# Editing a nanobody against MqsR

A phenylalanine in a surface loop of MqsR, an mRNA interferase from Burkholderiaceae, lay between two binding loops of the starting nanobody. Beside it ran a helical stretch of the target that mixed acidic and hydrophobic side chains. All structures and outcomes here came from computation, not measurement, and real binding may differ.

Target sequence: MEKRTPHCKLLRIKALIETGKVRLTTSAVVGARQLGFTEREALDVVMSLTDLDFHKSMTTYADHTIWQDVYRPFTVHGDVYLKLTVIDGVLIVSFKER

Starting nanobody: QVQLVESGGGSVQAGGSLRLSCAASGSTSSIAAMGWFRQAPGKEREGVAALVVSSGRTYYANSVKGRFTVSLDNAKNTVYLQMNSLKPEDTALYYCAAMLLGRLIVRNQEQYAYWGQGTQVTVSA

Backbone model:
């Protein structure tokens, strides 16, 4: 399923990250590094998102009750495709070139 | 500390062209990106175009893509905005802005530390 509104507000996402409740998948770490971001900088990209960067929200293939929010910010390293979800904290699922 | 001075604004008929200039001085080695923003009367300020200094990567708002070109002359520390095929809706006060190293999202105007005073562009029908 897809929708054109964020499933989780950026204010909550940013609050969770500020308290350290954030993880990146291995693919997100690798993707960020390939674009030229450190892990710290990848988190700083998320902290700098605005609603103008939002693209869509979609459910996972395995569980249609789990929503993932997709952002497409233009960064100093180019266009980024950033997918995240909030379960117990923020999980950055994808961080790659768009 | 960075100082930015815009020039090149003016009045033009629809379909015309203008070139804006933004001369940067001061601690220019600390600049990561240069951006052009505009504000029409009664509207919020919006991003128009930007250029990442280290790579030359460019960003354009959808409303100006194909008509506007941002470029940088490193020797003069000057960024330009070439505006072609101008429309009445391009009428606005145009600002140059500088993003310092350490900031990451080029279209986020809150990440720009230094701003020029603005130069008026007026496009008549």
């Amino acid at each position: 399923m897809e929708k054109r509104t964020p499933h989780c507000k950026l204010l909550r996402i940013k609050a969770l990250i500020e308290t350290g409740k954030v993880r990146l998948t291995t693919s997100a770490v690798v993707g960020a590094r390939q674009l030229g971001f450190t892990e710290r900088e990848a988190l700083d990209v998320v902290m700098s998102l605005t609603d103008l960067d939002f693209h869509k929200s979609m459910t996972t293939y395995a569980d249609h009750t789990i929503w993932q929010d997709v952002y497409r910010p233009f960064t100093v390293h180019g266009d980024v495709y950033l997918k995240l979800t909030v379960i117990d904290g923020v999980l950055i699922v994808s961080f790659k070139e768009r | 500390q960075v100082q930015l001075v815009e020039s090149g604004g003016g009045s033009v008929q629809a379909g015309g062209s203008l070139r804006l200039s933004c001369a940067a001085s001061g601690s220019t080695s600390s600049i990561a990106a240069m951006g052009w923003f505009r504000q029409a009367p009664g509207k919020e300020r919006e991003g128009v175009a930007a250029l990442v200094v280290s790579s030359g990567r460019t960003y354009y708002a959808n409303s100006v893509k194909g008509r506007f070109t941002v470029s940088l002359d490193n020797a003069k520390n000057t960024v330009y905005l070439q505006m072609n095929s101008l429309k009445p809706e391009d009428t606005a006060l145009y600002y140059c802005a500088a993003m310092l190293l350490g900031r990451l999202i080029v279209r986020n105007q809150e990440q720009y530390a230094y701003w020029g005073q603005g130069t008026q562009v007026t496009v008549s029908a």

Residues are numbered sequentially along each chain, not by an antibody scheme. The binder's CDR3 reached both the helical stretch and the loop around target Phe74, while CDR2 met that loop from position 74 to 78. In each round a script edited the binder's parent sequence, meaning the best design up to that point.

## Round 1: Leu104 to Phe, Gln111 to Glu, Ala113 to Asp

In CDR3, Leu104 rested against target Glu41, Asp44 and Val45 and made a backbone hydrogen bond with Val76. Gln111 hydrogen-bonded to target Ser48, and Ala113 had no lasting contact.

Following these edits, the complex showed improved predicted binding, and all three entered the parent sequence. Phe104 kept the leucine's contacts and also reached target Phe37. Glu111 still bonded to Ser48, and Asp113 stayed unengaged. The added aromatic contact was a plausible cause, but no edit was tested alone.

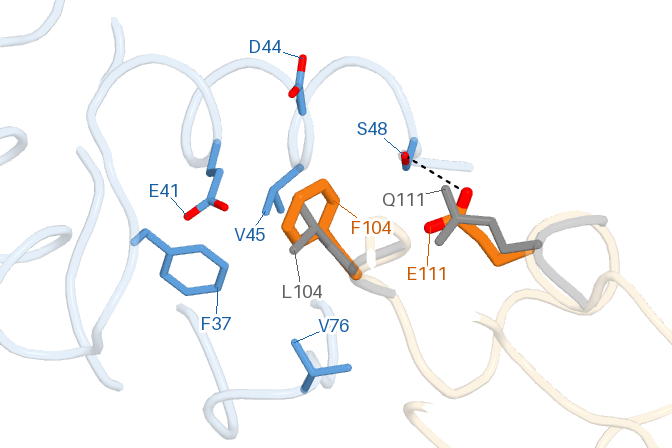
Leu104 to Phe and Gln111 to Glu near target Phe37, Glu41, Asp44, Val45 and Ser48, with old side chains gray, new ones orange and target residues blue. Throughout, dashed lines are the polar contacts of just the one model drawn; the description keeps to bonds found in a majority of the models.

## Round 2: Val52 to Leu

Val52, in CDR2, lay against target Val76.

Against the parent sequence, the leucine variant was predicted to be weaker. Leu52 touched both Phe74 and Val76, and binder Arg57 gained a salt bridge with target Asp79. These added contacts did not explain the loss, though the longer side chain may have crowded the loop.

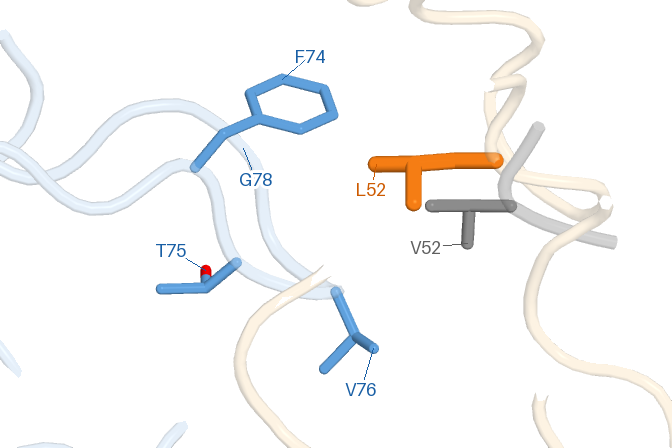
Val52 to Leu beside target Phe74, Thr75, Val76 and Gly78.

## Round 3: Arg57 to Lys, Thr58 to Asp, Arg107 to Lys

In CDR2, Arg57 leaned on target Gly78 and Thr58 grazed Phe74. In CDR3, Arg107 formed a salt bridge with target Asp53 and a hydrogen bond to the Arg72 backbone.

When these edits were introduced, the prediction was looser binding. Lys57 and Asp58 only brushed the target, although binder Val52 gained contact with Phe74. Lys107 made neither of the arginine's bonds. Lysine kept the charge but lacked the broad guanidinium group that can engage several partners, a likely but unisolated cause.

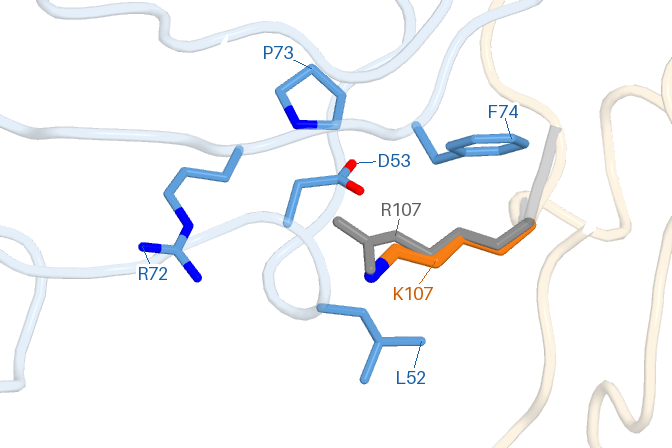
Arg107 to Lys near target Leu52, Asp53, Arg72 and Phe74.

## Round 4: Val52 to Ile, Arg57 to Lys, Phe104 to Asp

Val52 and Arg57 touched target Val76 and Gly78, respectively. Phe104 covered target Phe37, Glu41, Asp44 and Val45.

The binder bearing these edits was predicted to engage the target far less tightly than the parent sequence, and no reliable binding mode emerged. Asp104 was the chief suspect, since it would replace a hydrophobic ring with a negative charge beside two acidic residues.

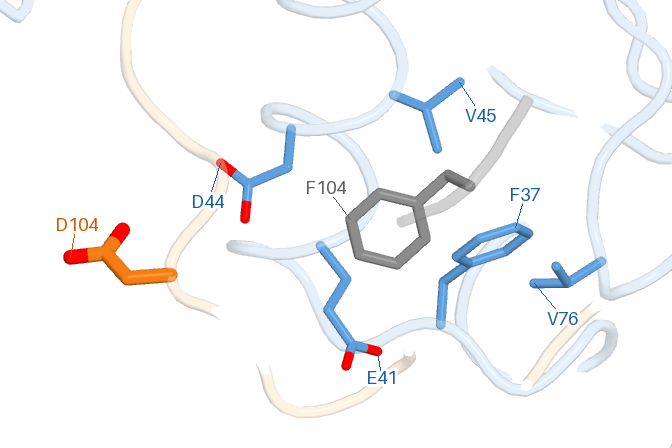
Phe104 to Asp, overlaid on the parent's pose, with target Phe37, Glu41, Asp44 and Val45.

## Round 5: Ile105 to Trp

Ile105, in CDR3, nestled among target Val45, Ser48, Leu49 and Pro73, where the helical stretch met the loop.

Following this edit, the complex showed severely impaired predicted binding, with no dependable placement of the binder. Tryptophan is also hydrophobic, so its bulk and shape probably did not suit this small hollow.

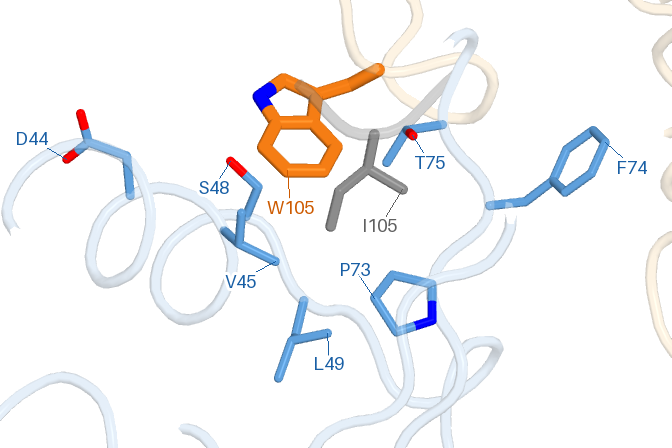
Ile105 to Trp among target Val45, Ser48, Leu49 and Pro73.

## Round 6: Thr58 to Tyr, Met99 to Trp, Glu111 to Gln

Thr58 skimmed target Phe74, Met99 in CDR3 skimmed Val76, and Glu111 hydrogen-bonded to Ser48.

Compared with the parent sequence, this variant was computed to be much weaker, and its position on the target was uncertain. Glutamine at 111 had bonded to Ser48 in the starting design, so suspicion fell on the two large aromatics, either of which might have disturbed the binder's loops.

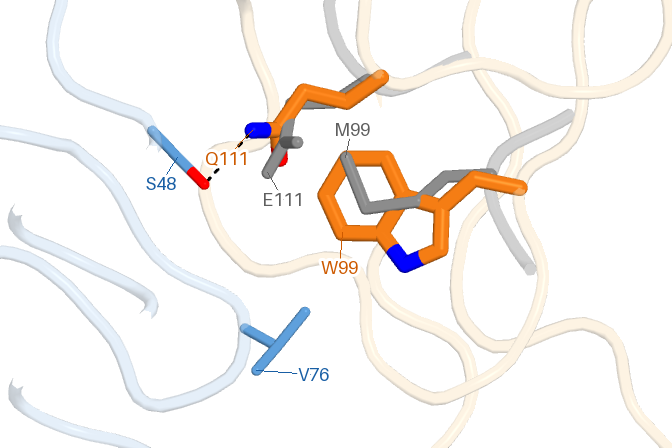
Glu111 to Gln and Met99 to Trp with target Ser48 and Val76.

## Round 7: Arg57 to Gln

Arg57 lay against target Gly78, at the edge of the site.

With glutamine introduced, predicted binding held about steady, and the parent sequence was retained. Gln57 lightly touched target Phe74, His77 and Gly78, while binder Val52 gained contact with Phe74. The positive charge at 57 apparently contributed little.

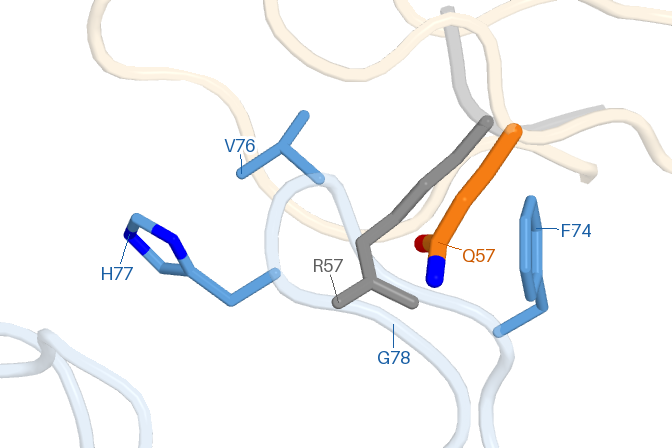
Arg57 to Gln near target Phe74, His77 and Gly78.

## Round 8: Thr58 to Met, Phe104 to Arg, Ile105 to Ser

Thr58 had only slight contact with target Phe74. Phe104 and Ile105 together covered the surface around target Val45.

The binder bearing these edits was expected to hold the target far less tightly, and it could not be placed with confidence. Arginine might have seemed a match for target Glu41 and Asp44, but the variant gave up two adjacent hydrophobic side chains, which probably outweighed any attraction. The individual effects could not be separated.

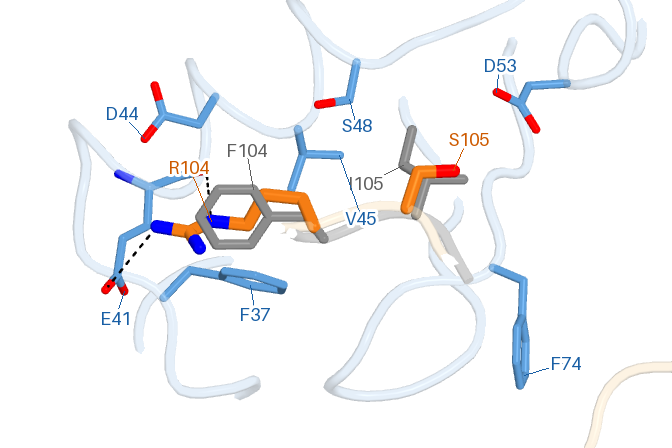
Phe104 to Arg and Ile105 to Ser near target Phe37, Glu41, Asp44, Val45 and Ser48.

## Round 9: Val52 to Ile, Arg57 to Leu, Arg107 to Lys

Val52 touched target Val76, Arg57 touched Gly78, and Arg107 bonded to Asp53 and the Arg72 backbone.

Following these edits, the modelled complex showed greatly impaired binding. Ile52 contacted Phe74 and Val76, while Leu57 only grazed the loop. Lys107 again lost the salt bridge and hydrogen bond. That loss was a likely contributor, although enlarging residue 52 had also been unfavorable in round 2.

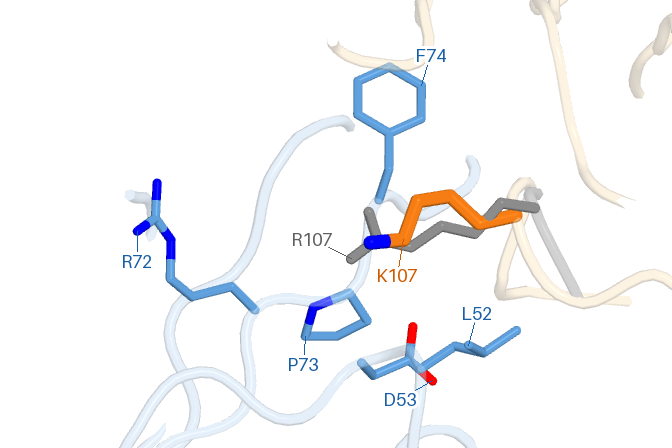
Arg107 to Lys with target Leu52, Asp53, Arg72, Pro73 and Phe74.

## Round 10: Met99 to Leu, Glu110 to Asp, Glu111 to Gln

Within CDR3, Met99 brushed target Val76, Glu110 had no persistent contact, and Glu111 bonded to target Ser48.

Against the parent sequence, predicted binding was roughly equivalent, and the edits were not kept. Each new residue behaved like its predecessor. Position 111 seemed able to serve Ser48 with or without a charge, which made it a less likely source of the gain in round 1.

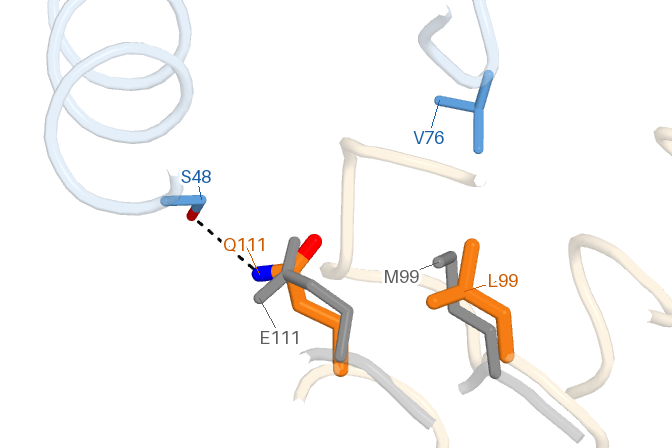
Glu111 to Gln and Met99 to Leu beside target Ser48 and Val76.

## Round 11: Phe104 to Glu

The ring of Phe104 lay across target Phe37, Glu41, Asp44 and Val45.

Introducing glutamate gave far looser predicted binding and no trustworthy pose. This single edit showed that an acid at 104 was enough to upset the modelled interface. It presumably lost the hydrophobic contact with Phe37 and Val45 while being repelled by Glu41 and Asp44.

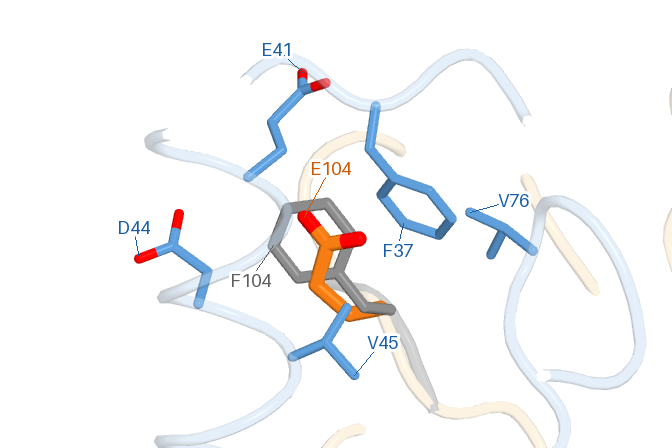
Phe104 to Glu facing target Phe37, Glu41, Asp44 and Val45.

## Round 12: Val52 to Ile, Met99 to Arg, Glu111 to Gln

Val52 rested on target Val76, which Met99 also grazed, and Glu111 bonded to Ser48.

The binder bearing these edits was predicted to engage much less tightly than the parent sequence, with no settled binding mode. Gln111 had been tolerated in round 10. The likelier causes were extra bulk at 52, a charge at 99 near the hydrophobic Val76, or both.

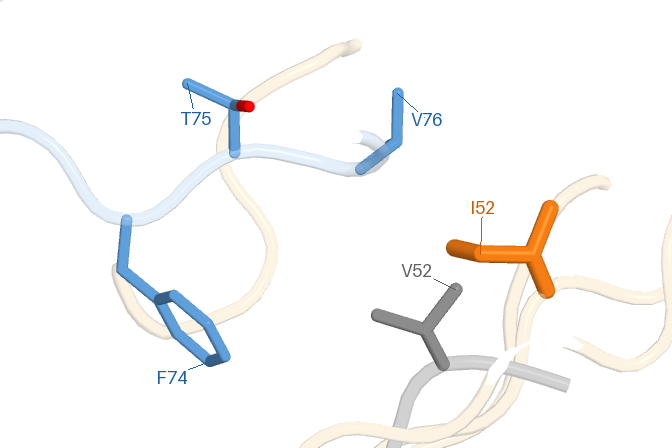
Val52 to Ile beside target Phe74, Thr75 and Val76.

## Round 13: Val106 to Ile

Val106, in CDR3, made a backbone hydrogen bond with target Phe74 and lay along Phe74, Thr75 and Val76.

Following this edit, the complex showed improved predicted binding, and Ile106 joined the parent sequence. It kept the backbone bond and the contacts with Phe74 and Thr75, while both it and binder Val52 eased away from Val76. Binder Arg107 gained contact with Phe74, and binder Asn108 with target Thr50. The slightly larger hydrophobic side chain may have seated CDR3 better.

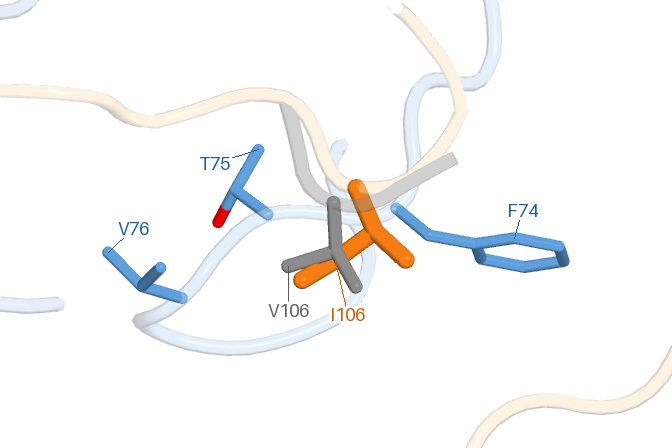
Val106 to Ile along target Phe74, Thr75 and Val76.

## Round 14: Arg103 to Leu, Ile105 to Leu, Glu111 to Ile

In CDR3, Arg103 skimmed target Val76, Ile105 occupied the hollow by Leu49 and Pro73, and Glu111 bonded to Ser48.

Relative to the new parent sequence, the variant was predicted to be far weaker and had no well-defined pose. Isoleucine at 111 could not make a side-chain hydrogen bond, and leucine changed the branching at 105. Either might have mattered, as might the lost charge at 103.

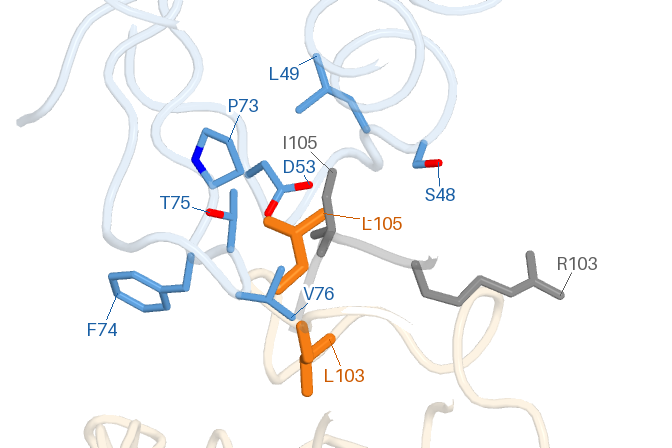
Ile105 to Leu and Arg103 to Leu, overlaid on the parent's pose, near target Ser48, Leu49, Pro73 and Val76.

## Round 15: Tyr59 to Gln, Phe104 to Tyr, Arg107 to Ile

Tyr59, in CDR2, lay against target Phe74, and Phe104 covered the patch by Phe37. Arg107 now touched target Leu52 and Phe74, bonded to the Leu52 backbone, and kept its salt bridge with Asp53.

With these edits introduced, modelled binding was much looser. Gln59 and Tyr104 kept their predecessors' partners, but Ile107 made no lasting contact. Binder residues 105, 106 and 108 lost touch with target Val45, Thr75 and Thr50, respectively. New contacts from Arg57 to the Thr75 backbone and from Ile106 to Val76 did not compensate. Removing Arg107 was the most evident likely cause, though it was not isolated.

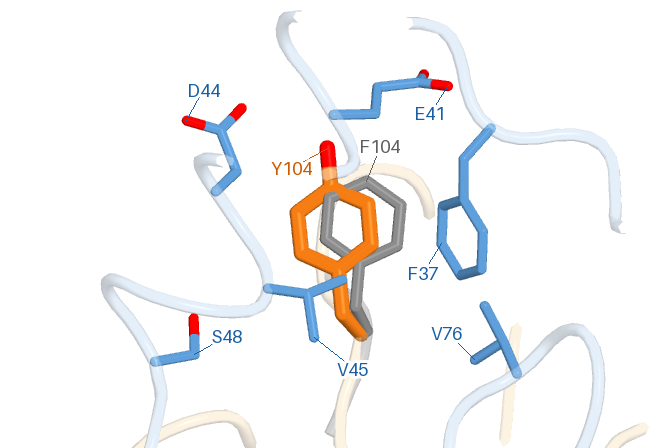
Phe104 to Tyr near target Phe37, Glu41, Asp44 and Val45.

## Round 16: Ile106 to Leu

Ile106 lay along target Phe74 and Thr75, with a backbone bond to Phe74.

The binder bearing leucine was predicted to engage about as tightly as the parent sequence, which stayed unchanged. Leu106 kept the backbone bond and the Thr75 contact but no longer nestled against Phe74, and binder Asn108 left Thr50. Meanwhile, binder Val52 regained Val76 and Arg57 formed a salt bridge with target Asp79. These changes may have balanced, with either branching pattern acceptable at this size.

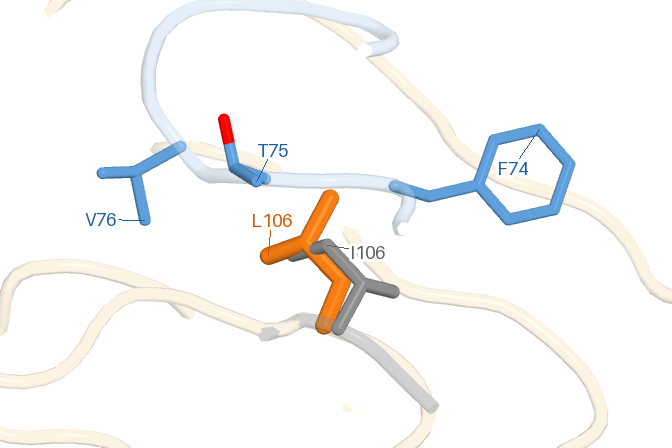
Ile106 to Leu beside target Phe74, Thr75 and Val76.

## Round 17: Ile106 to Thr

Ile106 again began against target Phe74 and Thr75.

Following the edit to threonine, predicted binding was greatly impaired, and the pose became unreliable. Threonine is close in shape to valine, which had supported the interface, so the polar hydroxyl was probably a greater problem than the smaller size.

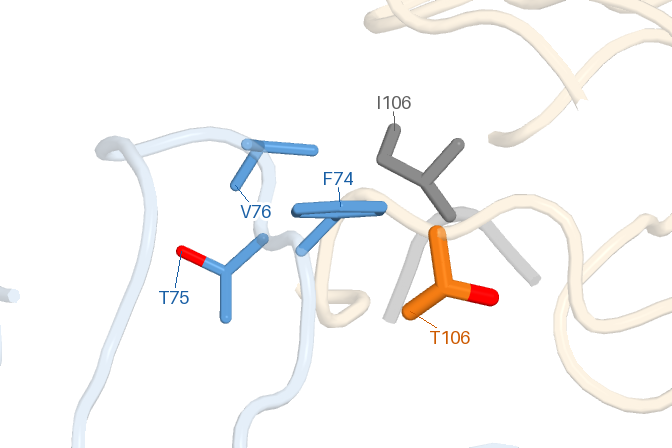
Ile106 to Thr, overlaid on the parent's pose, with target Phe74, Thr75 and Val76.

## Round 18: Val52 to Leu

With Ile106 in place, Val52 only grazed target Val76.

Against this parent sequence, the leucine variant was computed to be far weaker. As in round 2, Leu52 touched Phe74 and Val76, and binder Arg57 paired with target Asp79. This time Arg57 also left Gly78, and binder Arg107 left Phe74. The larger residue may have made its contacts by displacing its neighbors.

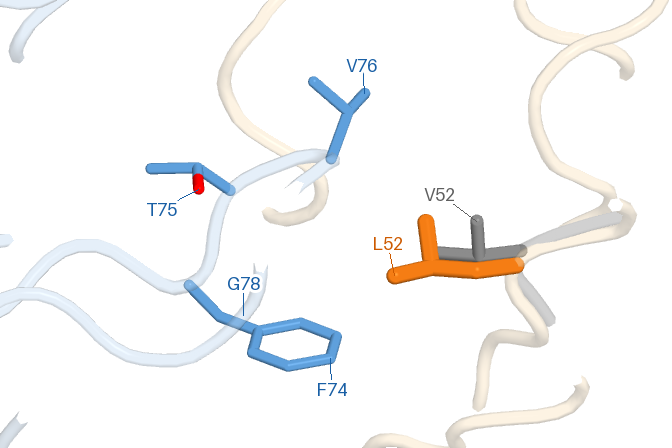
Val52 to Leu near target Phe74, Thr75, Val76 and Gly78.

## Round 19: Arg57 to Asn, Ile105 to Thr, Asn108 to Tyr

Arg57 touched target Gly78, and Ile105 filled the hollow beside Val45. Asn108, in CDR3, bonded to the backbone of target Ser48 and rested on Thr50.

Introducing these edits gave much looser predicted binding, without a credible pose. A neutral amide had been tolerated at 57, so the likelier causes were a polar group in the hydrophobic hollow and a bulky ring replacing Asn108.

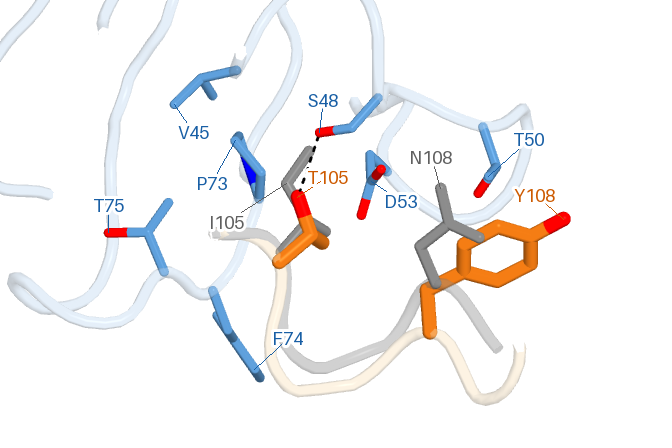
Ile105 to Thr and Asn108 to Tyr near target Val45, Ser48, Thr50 and Pro73.

## The resulting design

The best design came from round 13 and carried Leu104 to Phe, Val106 to Ile, Gln111 to Glu and Ala113 to Asp. It was predicted to bind far better than the starting nanobody, with a confidently modelled interface.

Final sequence: QVQLVESGGGSVQAGGSLRLSCAASGSTSSIAAMGWFRQAPGKEREGVAALVVSSGRTYYANSVKGRFTVSLDNAKNTVYLQMNSLKPEDTALYYCAAMLLGRFIIRNQEEYDYWGQGTQVTVSA

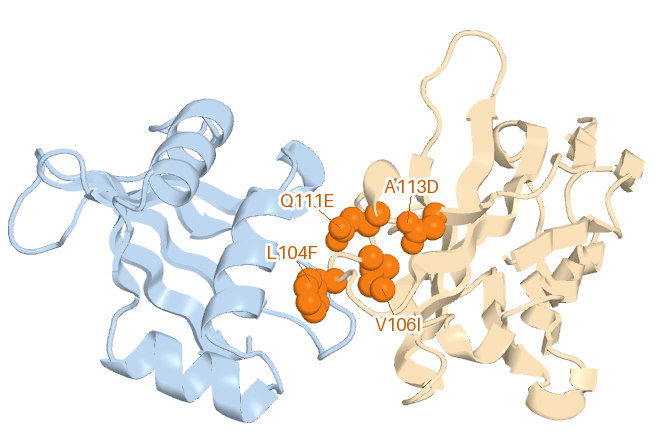
The whole final complex, with the target pale blue, the binder pale orange and side chains that differ from the start as orange spheres.

## What MqsR wants from a binder

In the predictions, binder residues 104 to 108 carried the interface, with backbone bonds from 104 to target Val76 and from 106 to Phe74. Position 104 favored a hydrophobic side chain, with phenylalanine reaching target Phe37. Position 105 favored isoleucine between target Val45, Leu49 and Pro73; every variant replacing it fared far worse, though only tryptophan was tested alone. Position 106 favored isoleucine or leucine over valine.

Polar contacts completed the modelled site. The predictions favored arginine at 107 for target Asp53, asparagine at 108 for the Ser48 backbone, and glutamate or glutamine at 111 for Ser48, although the evidence came from combined edits. In CDR2, the best design kept a small valine at 52 and Tyr59 against target Phe74, while 57 tolerated glutamine.

The predictions argued against charge at 104, especially an acid, a bulky ring at 105, a polar side chain at 106, enlargement of 52, and replacement of Arg107, even by lysine.